# An antibody Fv against an XRE family transcriptional regulator

A loop glutamate stands out in this site on an XRE family transcriptional regulator from Bacilli: in the starting design, aromatic, hydroxyl and basic side chains of the heavy chain all meet it. Nearby lie a leucine-rich patch and a helix bearing lysines and arginine.

Target sequence: MNEIENITVGAVLKRLRKSLKLSQEELAHRSSLDRTYISMMERNIKQPTITTIFLLSDGLEIKPSEFVQLLENEFKEYNIKRTTV

Starting Fv: VH: QVQLVQSGAEVKKPGASVKVSCKASGYDFTYSFIHWVRQAPGQGLEWMGYISVRRDTTSYHQNFKDRVTMTRDTSISTAYMELSRLRSDDTAVYYCARINEILPDSEDGNIWGQGTTVTVSS VL: DIVMSQSPSSLSASVGDRVTITCKSSQSISDDDREFDFLAWYQQKPGKSPKLLIYWASNRASGVPDRFSGSGSGTDFTLTISSLQPEDFATYYCQQSYDGYTFGQGTKLEIK

The predicted pose of the binder on its target:
Amino acid sequence: MNEIENITVGAVLKRLRKSLKLSQEELAHRSSLDRTYISMMERNIKQPTITTIFLLSDGLEIKPSEFVQLLENEFKEYNIKRTTV
Amino acid sequence: QVQLVQSGAEVKKPGASVKVSCKASGYDFTYSFIHWVRQAPGQGLEWMGYISVRRDTTSYHQNFKDRVTMTRDTSISTAYMELSRLRSDDTAVYYCARINEILPDSEDGNIWGQGTTVTVSS
Amino acid sequence: DIVMSQSPSSLSASVGDRVTITCKSSQSISDDDREFDFLAWYQQKPGKSPKLLIYWASNRASGVPDRFSGSGSGTDFTLTISSLQPEDFATYYCQQSYDGYTFGQGTKLEIK
Repeated sequence: MNEIENITVGAVLKRLRKSLKLSQEELAHRSSLDRTYISMMERNIKQPTITTIFLLSDGLEIKPSEFVQLLENEFKEYNIKRTTV
Repeated sequence: QVQLVQSGAEVKKPGASVKVSCKASGYDFTYSFIHWVRQAPGQGLEWMGYISVRRDTTSYHQNFKDRVTMTRDTSISTAYMELSRLRSDDTAVYYCARINEILPDSEDGNIWGQGTTVTVSS
Repeated sequence: DIVMSQSPSSLSASVGDRVTITCKSSQSISDDDREFDFLAWYQQKPGKSPKLLIYWASNRASGVPDRFSGSGSGTDFTLTISSLQPEDFATYYCQQSYDGYTFGQGTKLEIK
């Protein structure tokens, strides 16, 4: 099983947005977020906070638990491991 | 357990309206897109539109947008489709469907009502 | 509207046969990155509601036998039934959800 240091949301977020045929600007408006922030998350440049997950889920018309379930499925082949000194 | 139960068959005259109900149970209705699809006798499936239950917003196929109204009442977990100015070629079975575009393979991700037969005859 | 054209319109086959049904869209129904095709396949038996078989072109829905498979991308899509069973005689529809929703005209699969 592979190891990673960070879960990323870009693939899941983009898939969800496209499933609803929303532009990044439309999703940003629905979620009360900046379009640039949506773009950065889709490119895995920014990590969302928990609050951001709830805002995104509202704009995507899904439960936050469903968003997290999709992330869990996306990364089921990985173990999260931080390297500490 | 997860199901959509539609109202009973209707016989209408040309020029009338019909309102079909679709009652949901076994899942969280507020996180639903409810689609309406009809099928004339011996014909294929024809998409009419959907309603986003959470946002109370609609998207209608252009062939119906001047005659169809889709609504919902979340207090009784029920969606409605009303078609006005009926013609004989509106005779069909009308289905409601819950289609989860996010989790389409879940147990509640694609659920169809039993259909409502609407007959329009002079 | 995106037009969905199915072929053939009807087909006679025997139990155990391998069957292929095709669906062609009037324009691409893939996302910009070509990772995601907005195509579904439905099965409908007389007097019954449609049942989802395949979503996103190739993903089998829960409870659908593995003899059903979907393939293709862009504009050209195929539903394959690898070994027909008696319960598979039905009408099959493809459906796009890229821009609005449209169904193909259907393919009626009959027993030979």

All structures and outcomes here are computed predictions about the interface, not measurements. Binder residues are labelled heavy or light, and numbering runs sequentially along each chain. Each mutant is made from, and compared with, the working design, meaning the best one so far.

## CDR-H2 and the light-chain loops

Heavy R55→E reverses the charge of a CDR-H2 arginine that forms a salt bridge with the loop glutamate, target E61, and lies against the like-charged target R30. The mutant is predicted to bind far worse. It cannot be placed reliably on the target, so its contacts are unknown. A glutamate might suit target R30, but repulsion from target E61 and D58 probably outweighs that.

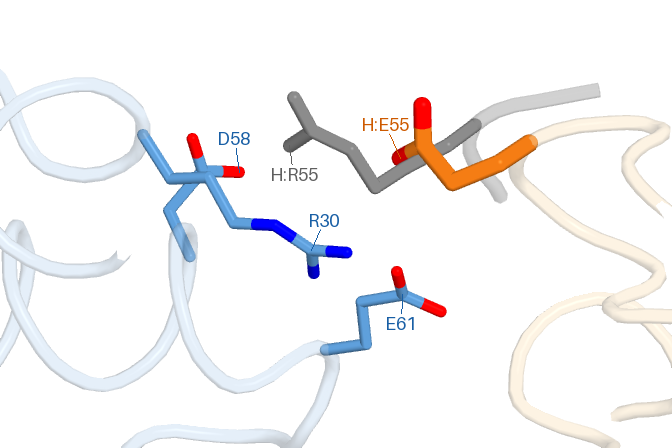
Heavy R55→E near target R30, D58 and E61, with the old side chain in gray, the new one in orange and target residues in blue. Each close-up shows one of several predicted models, with close polar atoms joined by dashes; the description keeps to bonds found in a majority of the models.

Heavy S52→T/light S97→F replaces two serines. The first, in CDR-H2, hydrogen-bonds to target E61, and the second, in CDR-L3, has a backbone hydrogen bond with target K21. Predicted binding is weaker, and the geometry of the complex is uncertain. Either larger side chain could crowd a close polar contact, but their effects cannot be separated.

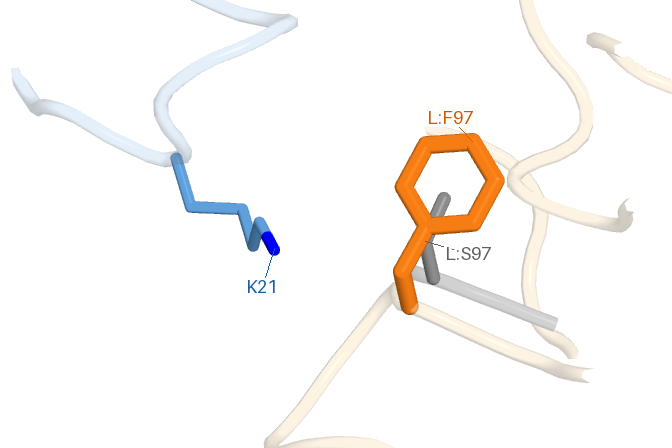
Light S97→F beside target K21.

Heavy R55→E/light Y101→F combines the charge reversal next to target R30 and E61 with removal of a hydroxyl from a CDR-L3 tyrosine that grazes target K21. The pair is expected to reduce affinity greatly, and no dependable arrangement emerges. The heavy replacement did as much alone, so little can be learned about the light one.

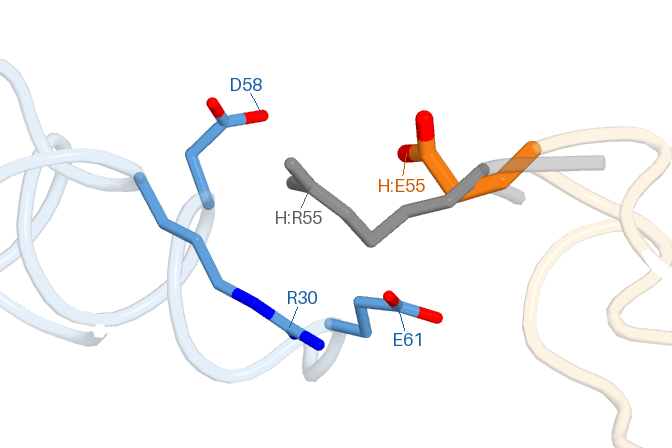
Heavy R55→E with target R30, D58 and E61.

Light D32→E/light D33→A alters neighbouring aspartates in CDR-L1. Light D32 only brushes target K18, whereas light D33 forms salt bridges with target K14 and K18. This mutant is predicted to bind worse, with its placement unresolved. Losing the carboxylate that pairs with the lysines is a plausible cause, though the longer side chain next door may contribute.

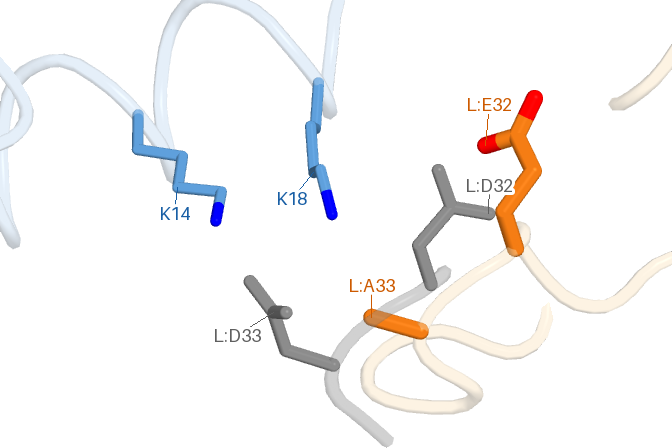
Light D32→E/light D33→A near target K14 and K18.

## The leucine patch and the basic helix

Heavy I102→Q puts an amide in place of a CDR-H3 isoleucine that rests against target L16, L20 and I62. The modelled interface improves greatly, and this mutant becomes the working design. Glutamine keeps those contacts and adds hydrogen bonds to the backbone of target L60 and E61. Its methylenes probably cover the hydrophobic patch while its tip satisfies backbone groups at the edge, which isoleucine cannot do. Elsewhere, light F36 gains contact with target K18 and light W56 with target R15, while heavy R55 loses its salt bridge to target E61.

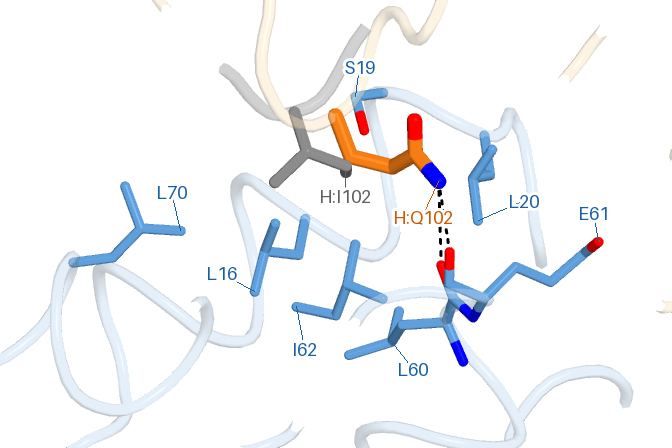
Heavy I102→Q among target L16, S19, L20, L60, E61, I62 and L70.

Light W56→E replaces the CDR-L2 tryptophan that now lies against target R15. Predicted binding is about the same, and the working design keeps tryptophan. The glutamate forms a salt bridge with target R15, and the bridge from heavy R55 to target E61 returns. An ion pair and an aromatic contact appear to serve target R15 about equally well.

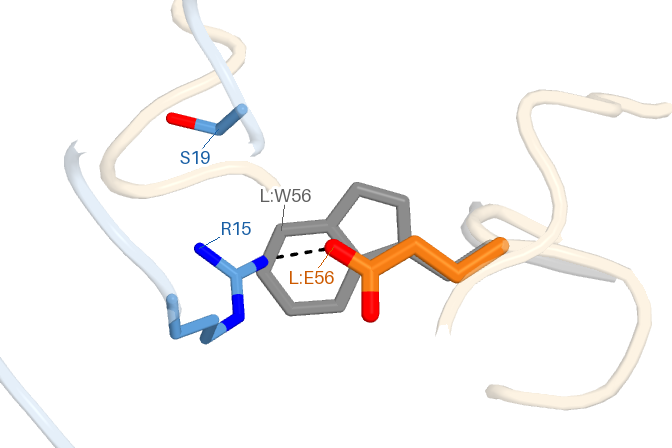
Light W56→E next to target R15 and S19.

Heavy E101→Y exchanges a CDR-H3 glutamate, salt-bridged to target K21, for an aromatic residue. The replacement is predicted to be harmful. Tyrosine makes only glancing contact with target S19. Heavy Q102 gains contact with target S19 and a hydrogen bond to the backbone of target L16, but gives up target I62 and its bond to the backbone of target E61. Light F36 also leaves target K18. The glutamate may therefore both pair with the lysine and help position its own loop.

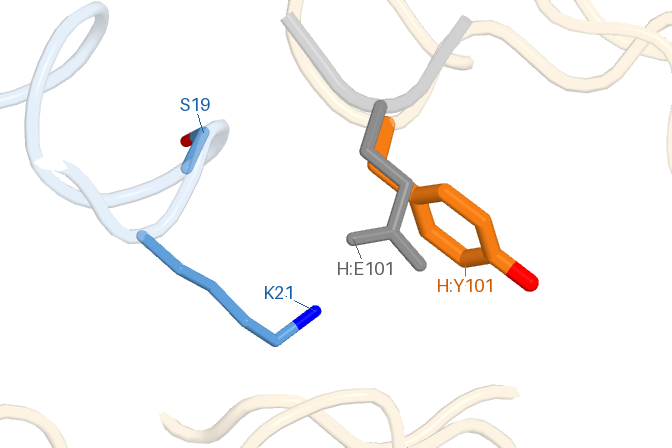
Heavy E101→Y near target S19 and K21.

## Around target D58 and E61

Heavy R54→N shortens and neutralises a CDR-H2 residue that forms a salt bridge with target D58 and leans on target E61. Predicted binding is much weaker. Asparagine hydrogen-bonds to target D58, but the Fv shifts, breaking the salt bridge from heavy E101 to target K21 and the contact of light W56 with target R15. A short neutral donor seems unable to stand in for arginine's reach and charge.

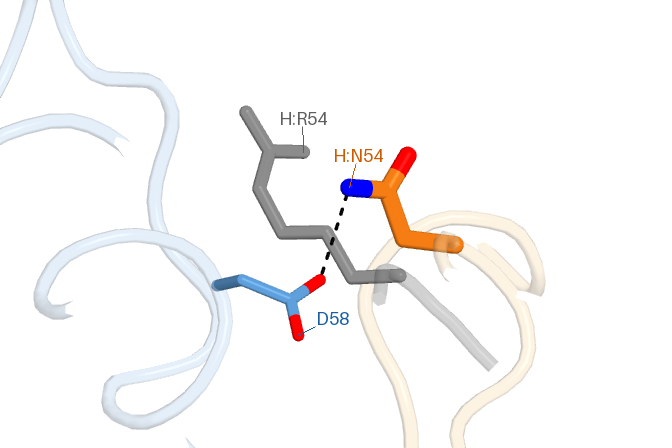
Heavy R54→N beside target D58, with the old binder laid onto the new pose.

Heavy Q102→L/light D31→Y changes both chains. The glutamine spans the leucine patch and the backbone of target L60 and E61, while the CDR-L1 aspartate forms a salt bridge with target K18. Together the replacements are expected to reduce affinity sharply, and no trustworthy pose results. Leucine's side chain cannot hydrogen-bond and tyrosine has no charge, so either could be responsible.

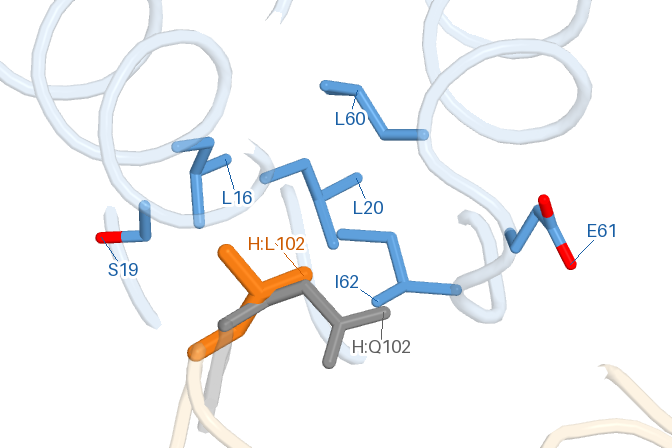
Heavy Q102→L among target L16, S19, L20, L60, E61 and I62.

Heavy R54→T puts a small branched residue where arginine reaches target D58 and E61. The mutant is predicted to bind far worse, and its contacts cannot be assigned with confidence. Taken with the asparagine result, this suggests that the acidic surface favors a long, positively charged side chain here.

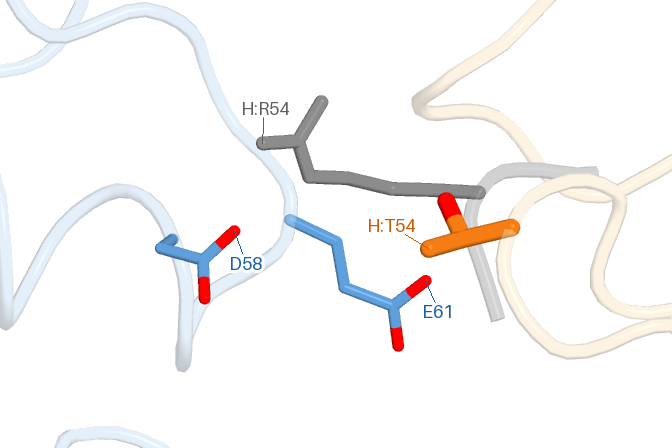
Heavy R54→T near target D58 and E61, with the mutant laid onto the earlier design's pose.

Heavy S52→N/heavy Q102→P replaces the serine that hydrogen-bonds to target E61 and the glutamine that joins the leucine patch to the neighbouring backbone. The modelled interface deteriorates severely. Asparagine just reaches target D58, and proline scarcely meets target L20. In the shifted complex, heavy F33 moves from target L20 to R30, heavy R54 leaves target E61, heavy R55 meets target D58, and light D31 gains a salt bridge with target R17. The lost hydrogen bonds probably helped fix the orientation, though this mutant does not apportion the blame.

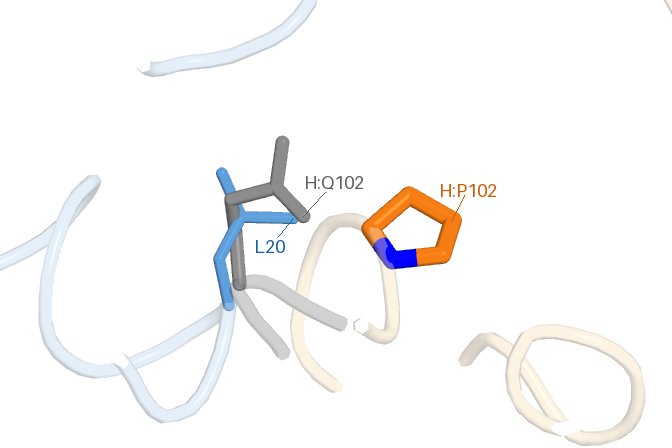
Heavy Q102→P beside target L20, with the old binder laid onto the new pose.

Heavy F33→N/heavy R55→Y changes a CDR-H1 ring that contacts target L20 and E61, along with the arginine lying against target R30 and E61. The combination is predicted to be very harmful. Tyrosine keeps the arginine's packing partners and adds a hydrogen bond to the backbone of target D58, whereas asparagine hardly reaches target L20 and E61. Losing the phenyl ring's packing, the positive charge, or both could explain the result.

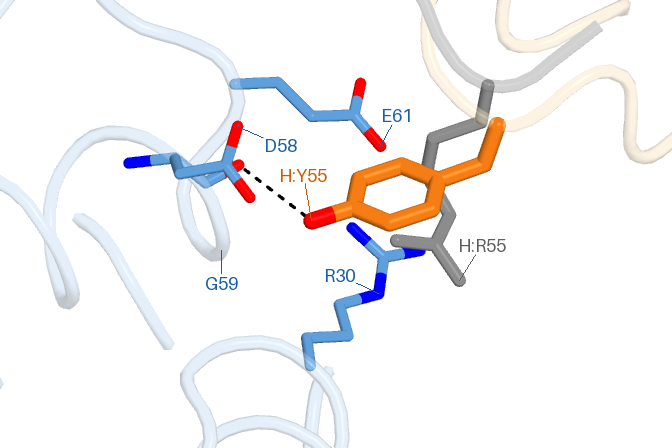
Heavy R55→Y with target R30, D58, G59 and E61.

Heavy Q102→P, now alone, removes the glutamine that touches target L16, L20 and I62 and bonds to the backbone of target L60 and E61. Predicted binding is far weaker. Of those partners proline retains only target L20. The Fv moves, heavy R54 loses contact with target E61, and light-chain packing against target K18 loosens. Proline lacks glutamine's reach and hydrogen-bonding tip, and its ring may also distort CDR-H3.

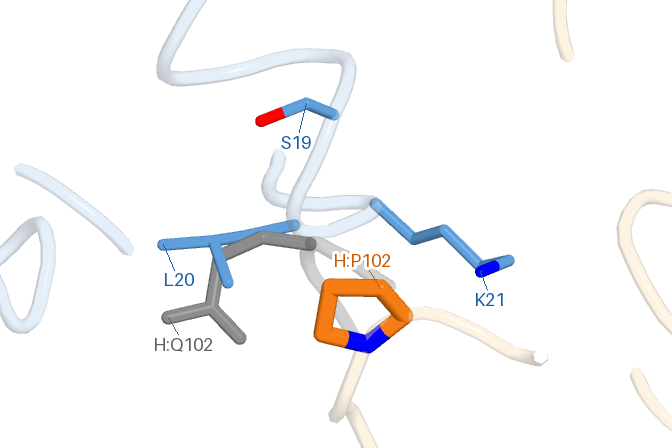
Heavy Q102→P near target S19, L20 and K21, with the old binder laid onto the new pose.

## The edges near target K14 and R30

Heavy N110→Q/light E35→D lengthens a CDR-H3 residue with no persistent target contact and shortens a CDR-L1 residue that skims target K14. The pair is expected to enhance affinity, and both replacements enter the working design. Heavy Q110 still has no steady partner on the target, and light D35 remains at the fringe of target K14. The contacts do not explain the gain, and neither replacement can be credited alone.

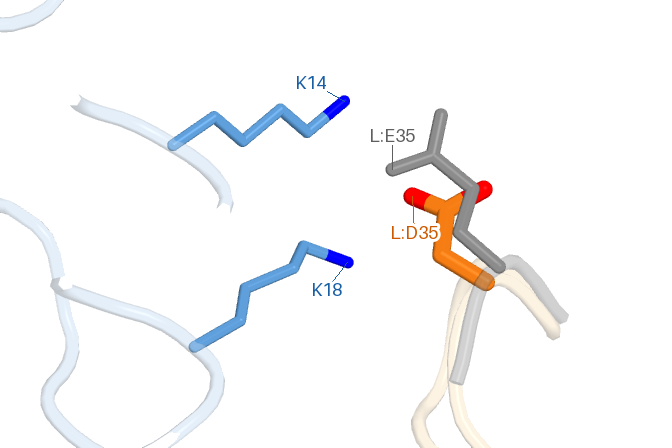
Light E35→D near target K14 and K18.

Heavy R55→N places a short amide where arginine lies against target E61 and the like-charged target R30. This mutant is predicted to bind much worse. Asparagine hydrogen-bonds to target D58 as the Fv settles differently, and both heavy S52 and heavy R54 lose their hold on target E61. Heavy F33 trades target L20 for R30 and G59, and heavy Y50 gains a hydrogen bond to target E26. Arginine's length and charge near the acidic residues probably matter more than relieving repulsion from target R30.

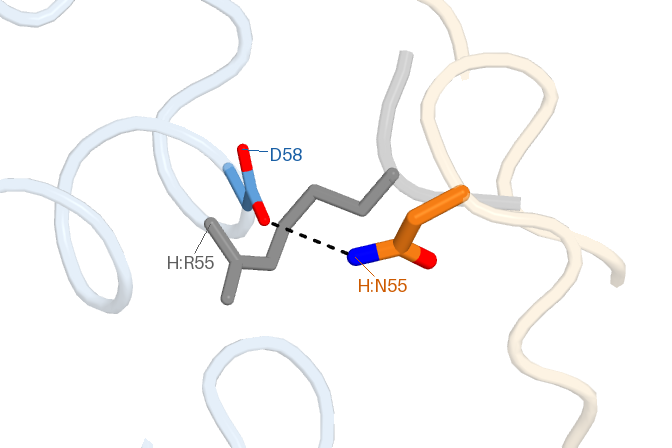
Heavy R55→N beside target D58, with the old binder laid onto the new pose.

## The whole interface

The best design carries heavy I102→Q/heavy N110→Q/light E35→D and is predicted to bind far better than the starting Fv, with a confidently modelled interface.

Final Fv: VH: QVQLVQSGAEVKKPGASVKVSCKASGYDFTYSFIHWVRQAPGQGLEWMGYISVRRDTTSYHQNFKDRVTMTRDTSISTAYMELSRLRSDDTAVYYCARINEQLPDSEDGQIWGQGTTVTVSS VL: DIVMSQSPSSLSASVGDRVTITCKSSQSISDDDRDFDFLAWYQQKPGKSPKLLIYWASNRASGVPDRFSGSGSGTDFTLTISSLQPEDFATYYCQQSYDGYTFGQGTKLEIK

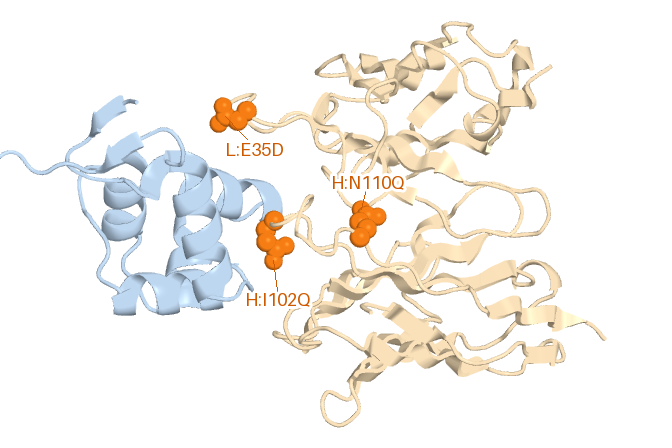
The final complex, with the target in pale blue, the binder in pale orange and the side chains that differ from the start as orange spheres.

The predictions favor glutamine at heavy 102, where it can cover target L16, L20 and I62 while hydrogen-bonding to the backbone of target L60 and E61. Aromatic and aliphatic packing from heavy Y31, F33 and L103 accompanies it. Around target D58 and E61, they favor arginine at both heavy 54 and 55 and, on evidence from paired replacements only, a small serine at heavy 52.

The target's basic residues are met by acidic light D31 and D33 and aromatic light F36 and W56, with glutamate about as good at light 56. Glutamate is preferred to tyrosine at heavy 101, although its salt bridge is not among the final model's main contacts. Heavy Q110 and light D35 are favored as a pair, for reasons the contacts do not show. The predictions argue against shortening or reversing the charge of the CDR-H2 arginines, against proline at heavy 102 and, less directly, against removing the ring at heavy 33 or the carboxylates facing target K14 and K18.